# Mutating a minibinder against a prolyl oligopeptidase family serine peptidase

The surface this binder covers combines an exposed strand, neighbouring helices with hydrophobic and charged side chains, and several loops. It belongs to a prolyl oligopeptidase family serine peptidase from uncultured Acetatifactor sp.

Target sequence: MIDFYGLADMTISISEQEGDDIVPPWMLEEVLGVRYSREQAVSASALYQVTSSAPPHMILHGTNDHTVPMEQSVAYYEKLVEQGVRADLIEIERAQHGDDLFCQNQVKDKVIAFMR

Starting binder, 94 residues: GIDLNIRIRESRRGHYFLTFFVRLSDGREYEINAMMESAVEAARLYDFIIDTAIELDDVNPEDVIVDVTVINDDGTTTTNTRQRYLPSRRRRHQ

Structure prediction before any mutation:
């Protein structure tokens, strides 16, 4: 499983957040629908689907992502490790969401090594 | 050769949700997920994943078959076989 700057926890809302770690409400509506329930958010969130039988994961995220906070991928990685699943977290320094820095050769080499 | 099945959902705000299902010549399979903010970013990642799979599997690029399925807002789908590029109305040259 390879995840590029994904949204792992869709249950986070403005009322439960302090600071800049908020997933924008419009993004949750695009994924879940306009009147989504918390149960729908839990069911759609990869974070809450992790079991000890999950396949190996590679998770890539930019440290300067202002669309999807990097904390989304950090939480996902920590959950995988907690469940004993092999996981790699690849942080791309200063990369933004969808940045061309993810398409560089050193990233390709890491992806190839993971897929072998 | 390599089989790629790419599912693309374009939102009303112009975001792209991509899932790549990659099957290598030896039968190994992988799932790659991404969300992109533009067609340019989506095309760049698309090309990167295809090029990565070609290098990993050491195949002739001409032997790569790509199935692209677009998931519309109403849940209907459109599938286009043997396409390397993401579907876009601008790429059709009206």
């Amino acid at each position: 499983m390879i995840d590029f700057y994904g949204l792992a926890d869709m249950t986070i809302s403005i009322s439960e957040q302090e600071g800049d770690d908020i997933v924008p409400p419009w993004m949750l509506e695009e994924v879940l629908g306009v009147r989504y329930s918390r149960e729908q958010a839990v069911s759609a969130s990869a974070l809450y689907q992790v079991t000890s039988s999950a396949p190996p994961h590679m998770i890539l995220h930019g440290t300067n992502d202002h669309t999807v906070p990097m904390e989304q991928s950090v939480a996902y990685y920590e959950k995988l490790v907690e469940q004993g699943v092999r996981a790699d977290l690849i942080e791309i320094e200063r990369a933004q969401h969808g940045d061309d820095l993810f398409c560089q050769n050193q990233v390709k080499d890491k992806v190839i090594a993971f897929m072998r | 050769g390599i089989d790629l099945n790419i599912r693309i959902r374009e939102s009303r705000r112009g975001h792209y949700f991509l899932t790549f299902f990659v099957r290598l010549s030896d039968g190994r399979e992988y799932e790659i997920n991404a969300m992109m903010e533009s067609a340019v970013e989506a095309a760049r990642l698309y090309d990167f994943i295809i090029d990565t799979a070609i290098e990993l599997d050491d195949v002739n690029p001409e032997d790569v078959i790509v199935d692209v399925t677009v998931i519309n807002d109403d849940g209907t789908t459109t599938t286009n076989t043997r396409q390397r590029y993401l579907p876009s109305r601008r790429r059709r040259h009206q």

All structures and outcomes here are computed, with no binding measured.

The binder's third strand pairs with the backbone of target I2 and F4, while its first helix lies along target C103, V107, K108, V111 and I112. Its first two strands reach target W26, E30 and V31. Each step mutates the current lead, initially the starting binder.

## Step 1: V40R

Binder V40, in the first helix, has no stable contact with the target. V40R is predicted to preserve affinity. The arginine finds no steady partner either, and a new salt bridge between binder R44 and target D100 brings no evident benefit.

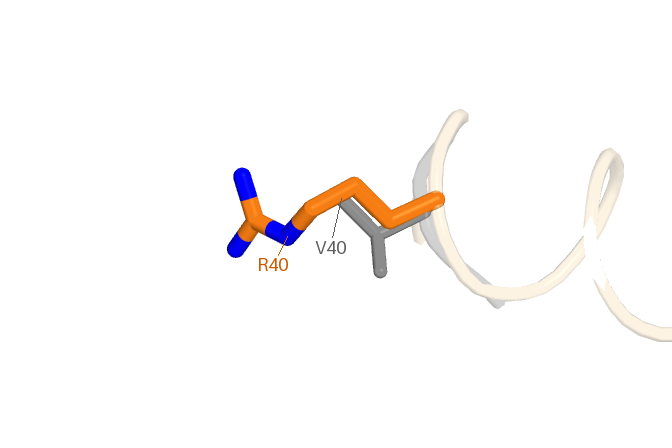
V40R, with the old side chain gray and the new orange; target residues, blue in close-ups, are too distant to appear here. Throughout, dashed lines are the polar contacts of just the one model drawn; a bond that most other predictions lack is treated as absent in the text.

## Step 2: L56F

Binder L56, on the same helix, rests against target I112, M115 and R116. The binding prediction for L56F is no change. Phenylalanine meets the same residues, suggesting that leucine already covers this patch adequately.

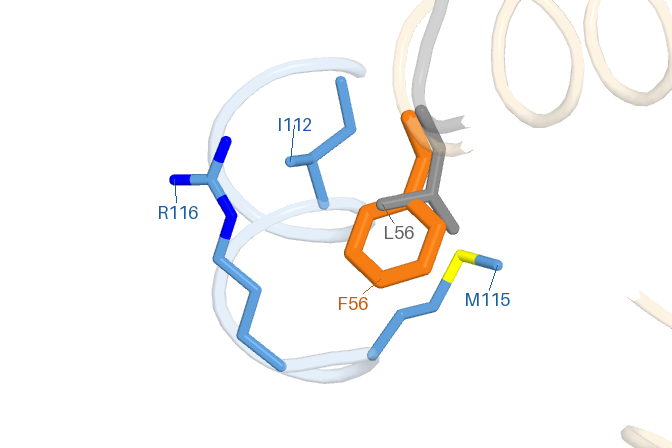
L56F beside target I112, M115 and R116.

## Step 3: F48M

Binder F48 sits mid-helix against target C103, V107 and K108. With F48M, the binder is expected to bind less strongly. Methionine reaches target F4 but loses V107, and binder S11 and R13 lose polar bonds to target E30. A flexible chain probably fills this site less well than a broad ring, and F48 stays.

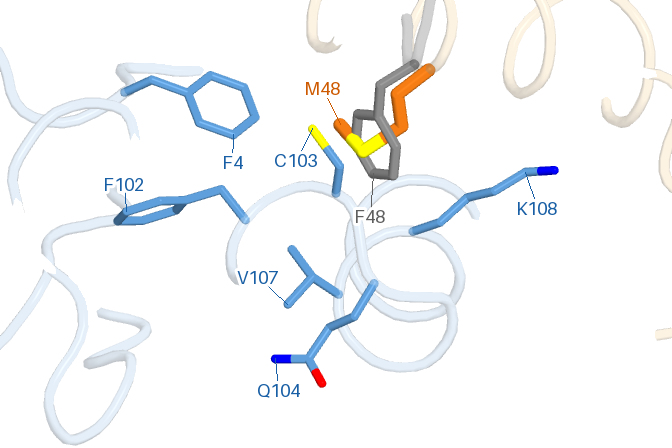
F48M among target F4, C103, V107 and K108.

## Step 4: E55H

Binder helix residue E55 touches target I112 and forms a salt bridge with K108, close to negatively charged D109. E55H is predicted to leave affinity about the same. Histidine touches only target K108, while binder D51 takes over the salt bridge, which may compensate.

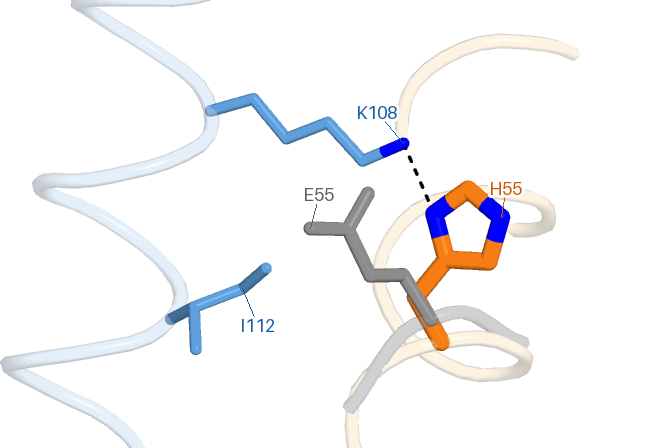
E55H beside target K108 and I112.

## Step 5: L45Q and E55H

In the binder's helix, L45 contacts target F4, and E55 contacts target K108 and I112. The computed result for L45Q with E55H is no change. Glutamine trades target F4 for a hydrogen bond to Y5, and histidine keeps both neighbours without the salt bridge. Gains and losses may cancel.

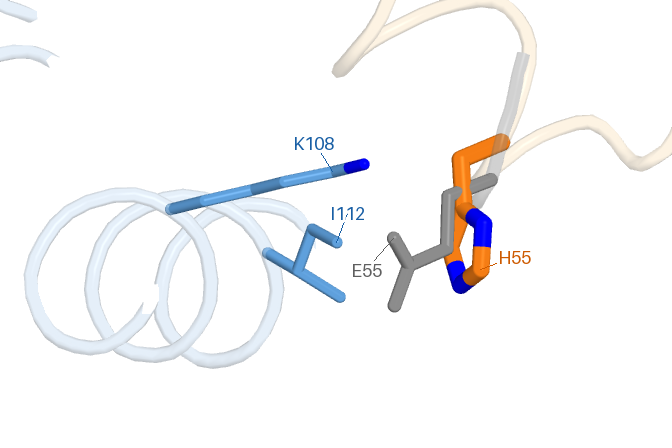
E55H, one of the paired mutations, with target K108 and I112.

## Step 6: A34M

Binder A34, on the third strand, only grazes target F4 and Y5. With A34M, the binder is expected to bind just as strongly. Methionine settles against target F4, apparently adding little where other binder side chains already gather.

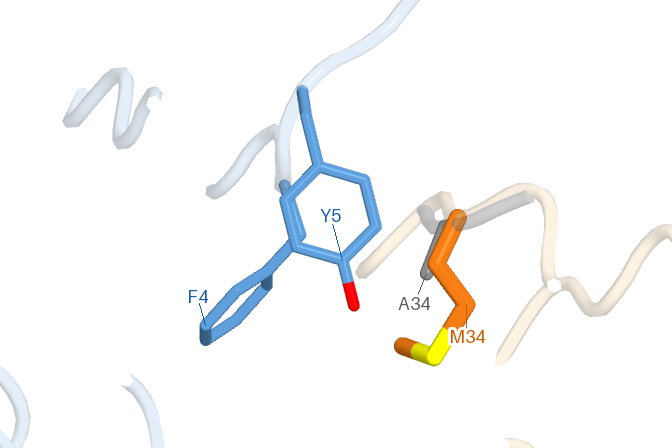
A34M beside target F4 and Y5.

## Step 7: F48S

Serine replaces the binder ring that contacts target C103, V107 and K108. Compared with the current lead, F48S is predicted to reduce affinity. The binder cannot be placed reliably, so its new contacts are unknown. Together with F48M, this suggests that the site favors a large aromatic side chain.

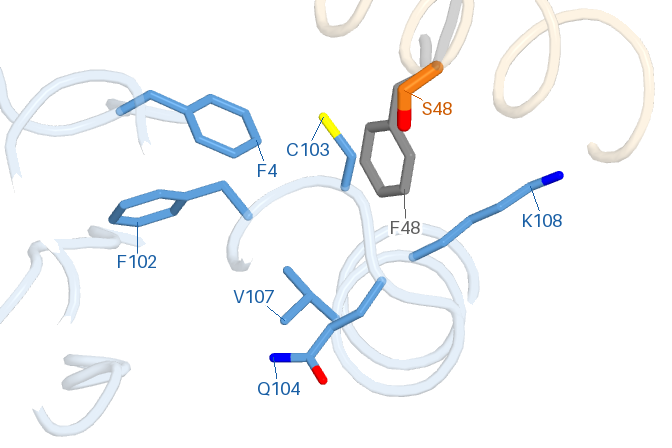
F48S with target F4, C103, V107 and K108.

## Step 8: I32W and M35F

On the third strand, binder I32 touches target I2 and F4, and binder M35 touches target M27 and H97. The prediction for I32W with M35F is no change in binding. Tryptophan additionally reaches target V111 and M115, while phenylalanine stops packing against H97 but keeps the backbone hydrogen bond. Binder I49 loses target F4, so packing may be mostly redistributed.

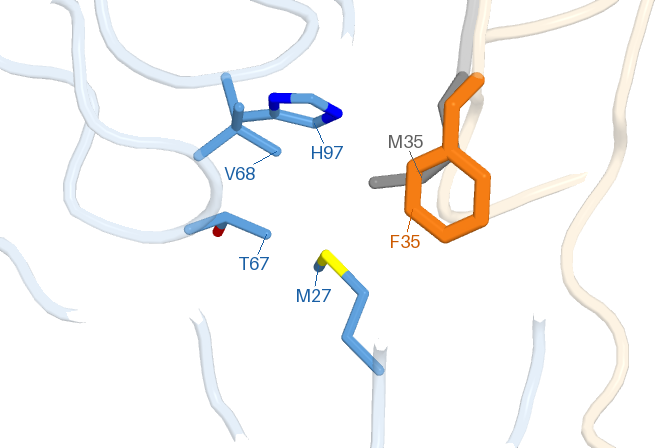
M35F near target M27, T67 and H97.

## Step 9: A34S

This mutation adds a hydroxyl where binder A34 brushes target F4 and Y5. With A34S, modelled binding is about as strong as before. Serine's contact is equally faint, and with methionine also tolerated, the position seems permissive.

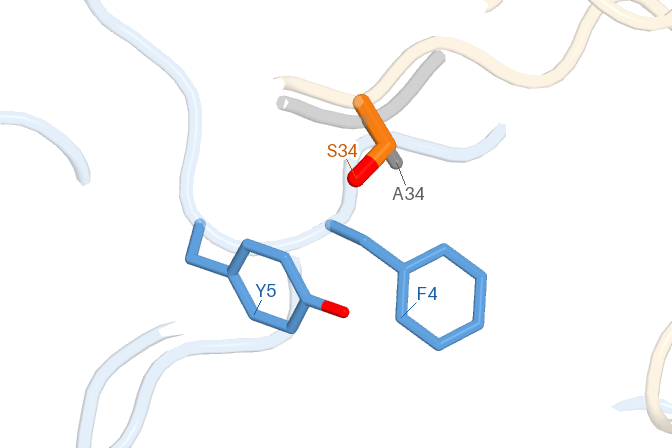
A34S beside target F4 and Y5.

## Step 10: R9G

Binder R9, on the first strand, donates a hydrogen bond to the backbone of target E30. R9G is predicted to maintain affinity. Glycine makes no lasting contact, so that bond probably contributes little.

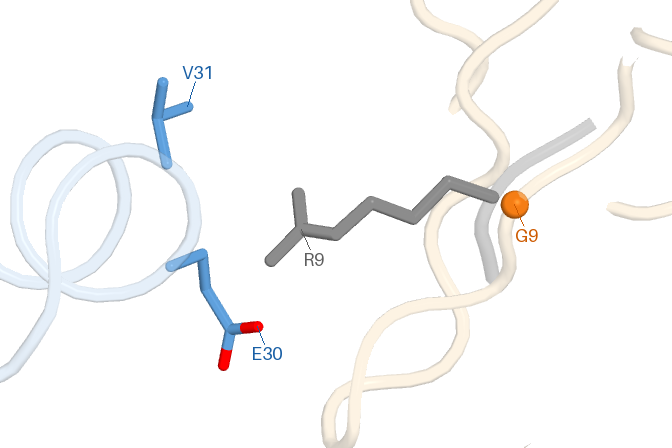
R9G near target E30 and V31.

## Step 11: R44N

Binder R44 extends from the helix against target D100 and C103. The computed call for R44N is no change. The shorter asparagine hydrogen-bonds to target D100, perhaps offsetting the lost packing. The starting binder remains the current lead.

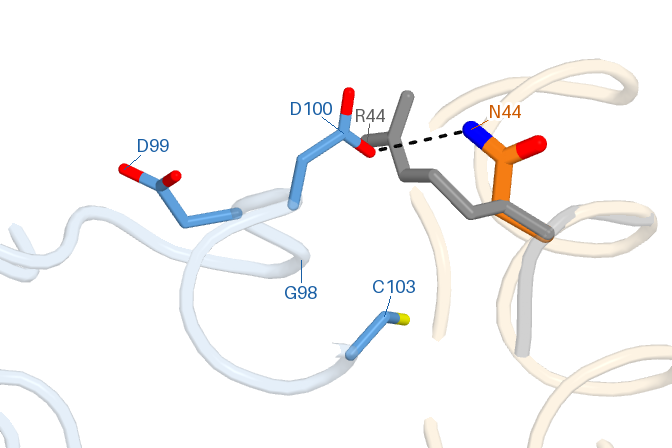
R44N near target G98, D100 and C103.

## Step 12: L45M

Binder L45 leans on the ring of target F4. With L45M, the binder is expected to bind more strongly. Methionine keeps that contact, binder A34 now also presses against target F4, and binder E55 is no longer close to target D109. An unbranched, flexible chain may fit better here than leucine. L45M joins the current lead.

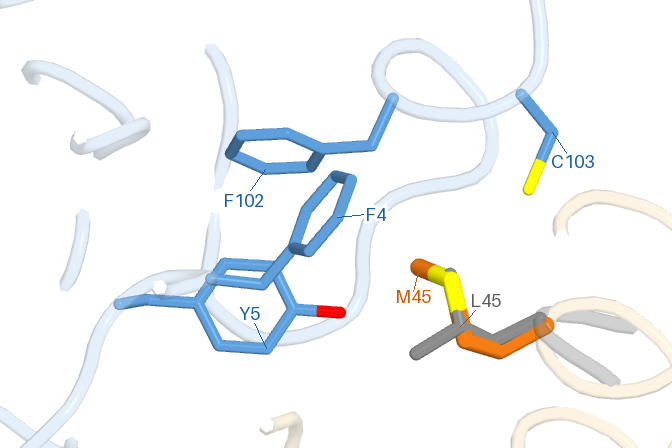
L45M among target F4, Y5, F102 and C103.

## Step 13: H15F and M36N

Binder H15, on the second strand, touches target W26, while binder M36, on the third, touches target Y5 and G98. H15F with M36N is predicted to enhance affinity. Phenylalanine covers target W26 and M27, and asparagine hydrogen-bonds to target Y5, which binder A34 and M45 now also contact. Better hydrophobic burial or the new bond could be responsible, but neither mutation is tested alone. Both are carried forward.

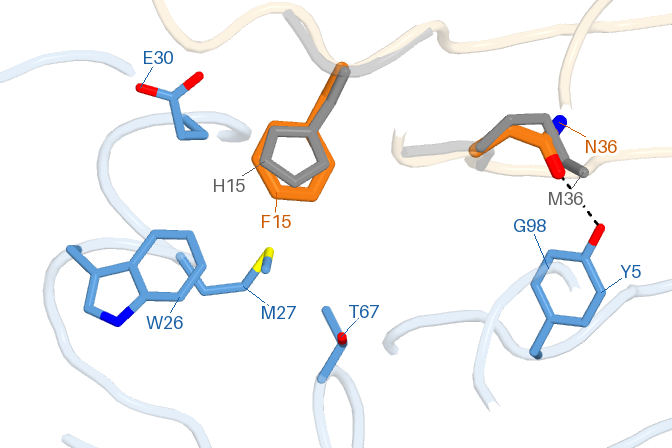
H15F and M36N with target Y5, W26, M27 and G98.

## Step 14: M35P and M45K

Binder M35 lies against target M27 and H97, and binder M45 against target F4 and Y5. The binding prediction for M35P with M45K is no change. Proline shifts to target Y5 and G6, keeping the backbone bond to H97, and lysine touches target Y5 and C103. Its long, unbranched chain may partly imitate methionine. Neither mutation is kept.

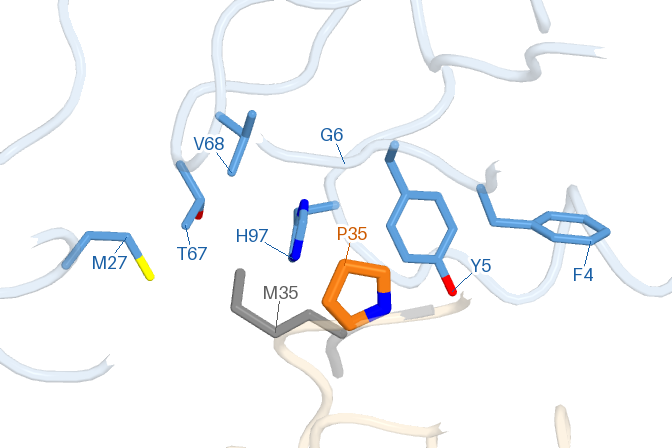
M35P with target Y5, G6, M27 and H97.

## Step 15: E37L

Binder E37, on the third strand, contacts target T67 and H97 and hydrogen-bonds to the threonine. With E37L, the binder is expected to bind more tightly. Leucine lies against target Y5 instead. Binder M35 moves from target M27 to G6 and L7, and binder N36 swaps its bond to target Y5 for a backbone bond to H97. A nonpolar side chain beside the tyrosine ring may help the strand settle. E37L enters the current lead.

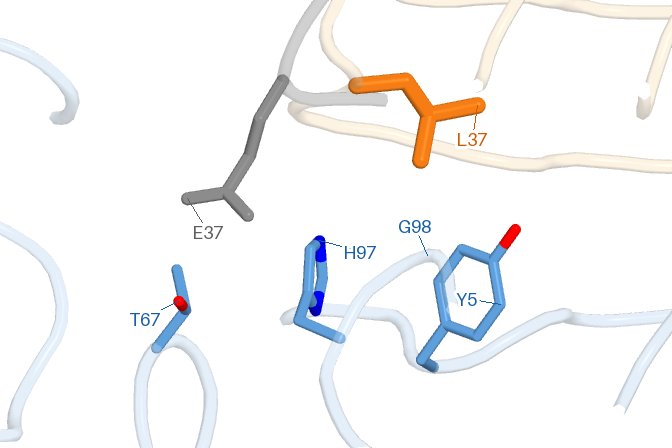
E37L among target Y5, T67, H97 and G98.

## Step 16: V40R

Binder V40 still lacks a steady target partner. Compared with the current lead, V40R is predicted to preserve affinity. This time both binder R40 and R44 form salt bridges with target D100. The cost of stripping water from the charges may cancel their attraction, and valine stays.

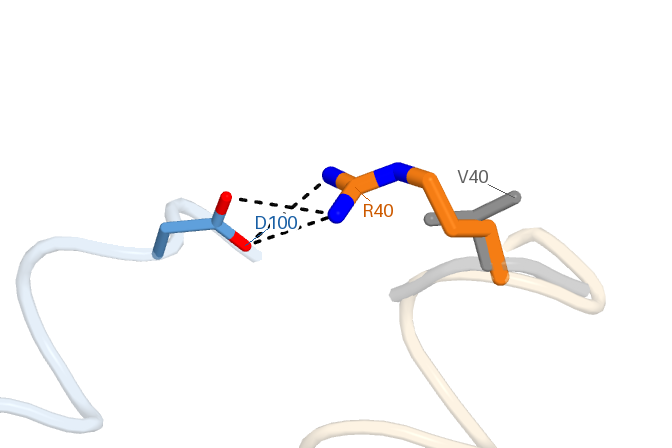
V40R beside target D100.

## Step 17: Y30F

Binder Y30, on the third strand, rests on target M115 and hydrogen-bonds to its backbone. The computed call for Y30F is no change. Phenylalanine keeps the packing without the bond, so the hydroxyl appears dispensable. The mutation is not kept.

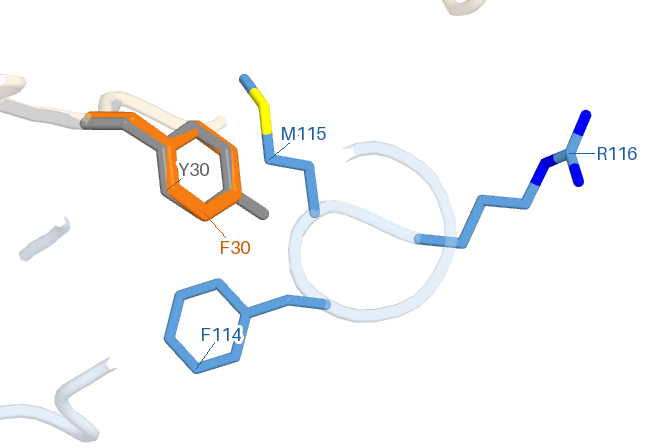
Y30F near target F114, M115 and R116.

## The final design

The best design carries H15F, M36N, E37L and L45M. It is predicted to bind far better than the start, with a confidently modelled interface.

Final sequence: GIDLNIRIRESRRGFYFLTFFVRLSDGREYEINAMNLSAVEAARMYDFIIDTAIELDDVNPEDVIVDVTVINDDGTTTTNTRQRYLPSRRRRHQ

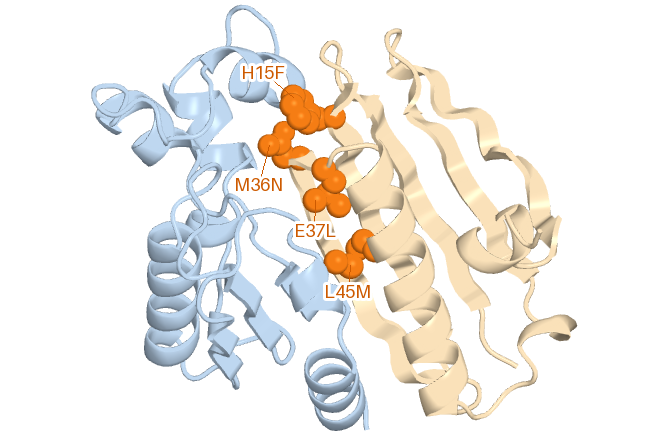
The final complex, with the target pale blue, the binder pale orange and the mutated side chains as orange spheres.

## What this target wants from a binder

The predictions favor a paired strand backed by a hydrophobic helix face. Binder E31 and N33 pair through their backbones with target I2 and F4, while binder F48, T52 and L56 cover the target from C103 to R116. Position 48 favors its aromatic ring, so avoid methionine or serine there.

Around target F4 and Y5, the predictions favor methionine over leucine at binder position 45, and leucine over glutamate at 37. They also favor binder F15 against target W26 together with binder N36, a preference established only for the pair.

Extra bulk at binder positions 34 or 56 and arginine at 40 bring no predicted gain, and the side-chain hydrogen bonds of binder R9 and Y30 appear expendable. On this surface, the predictions favor well-fitted nonpolar side chains over simply adding size or charge.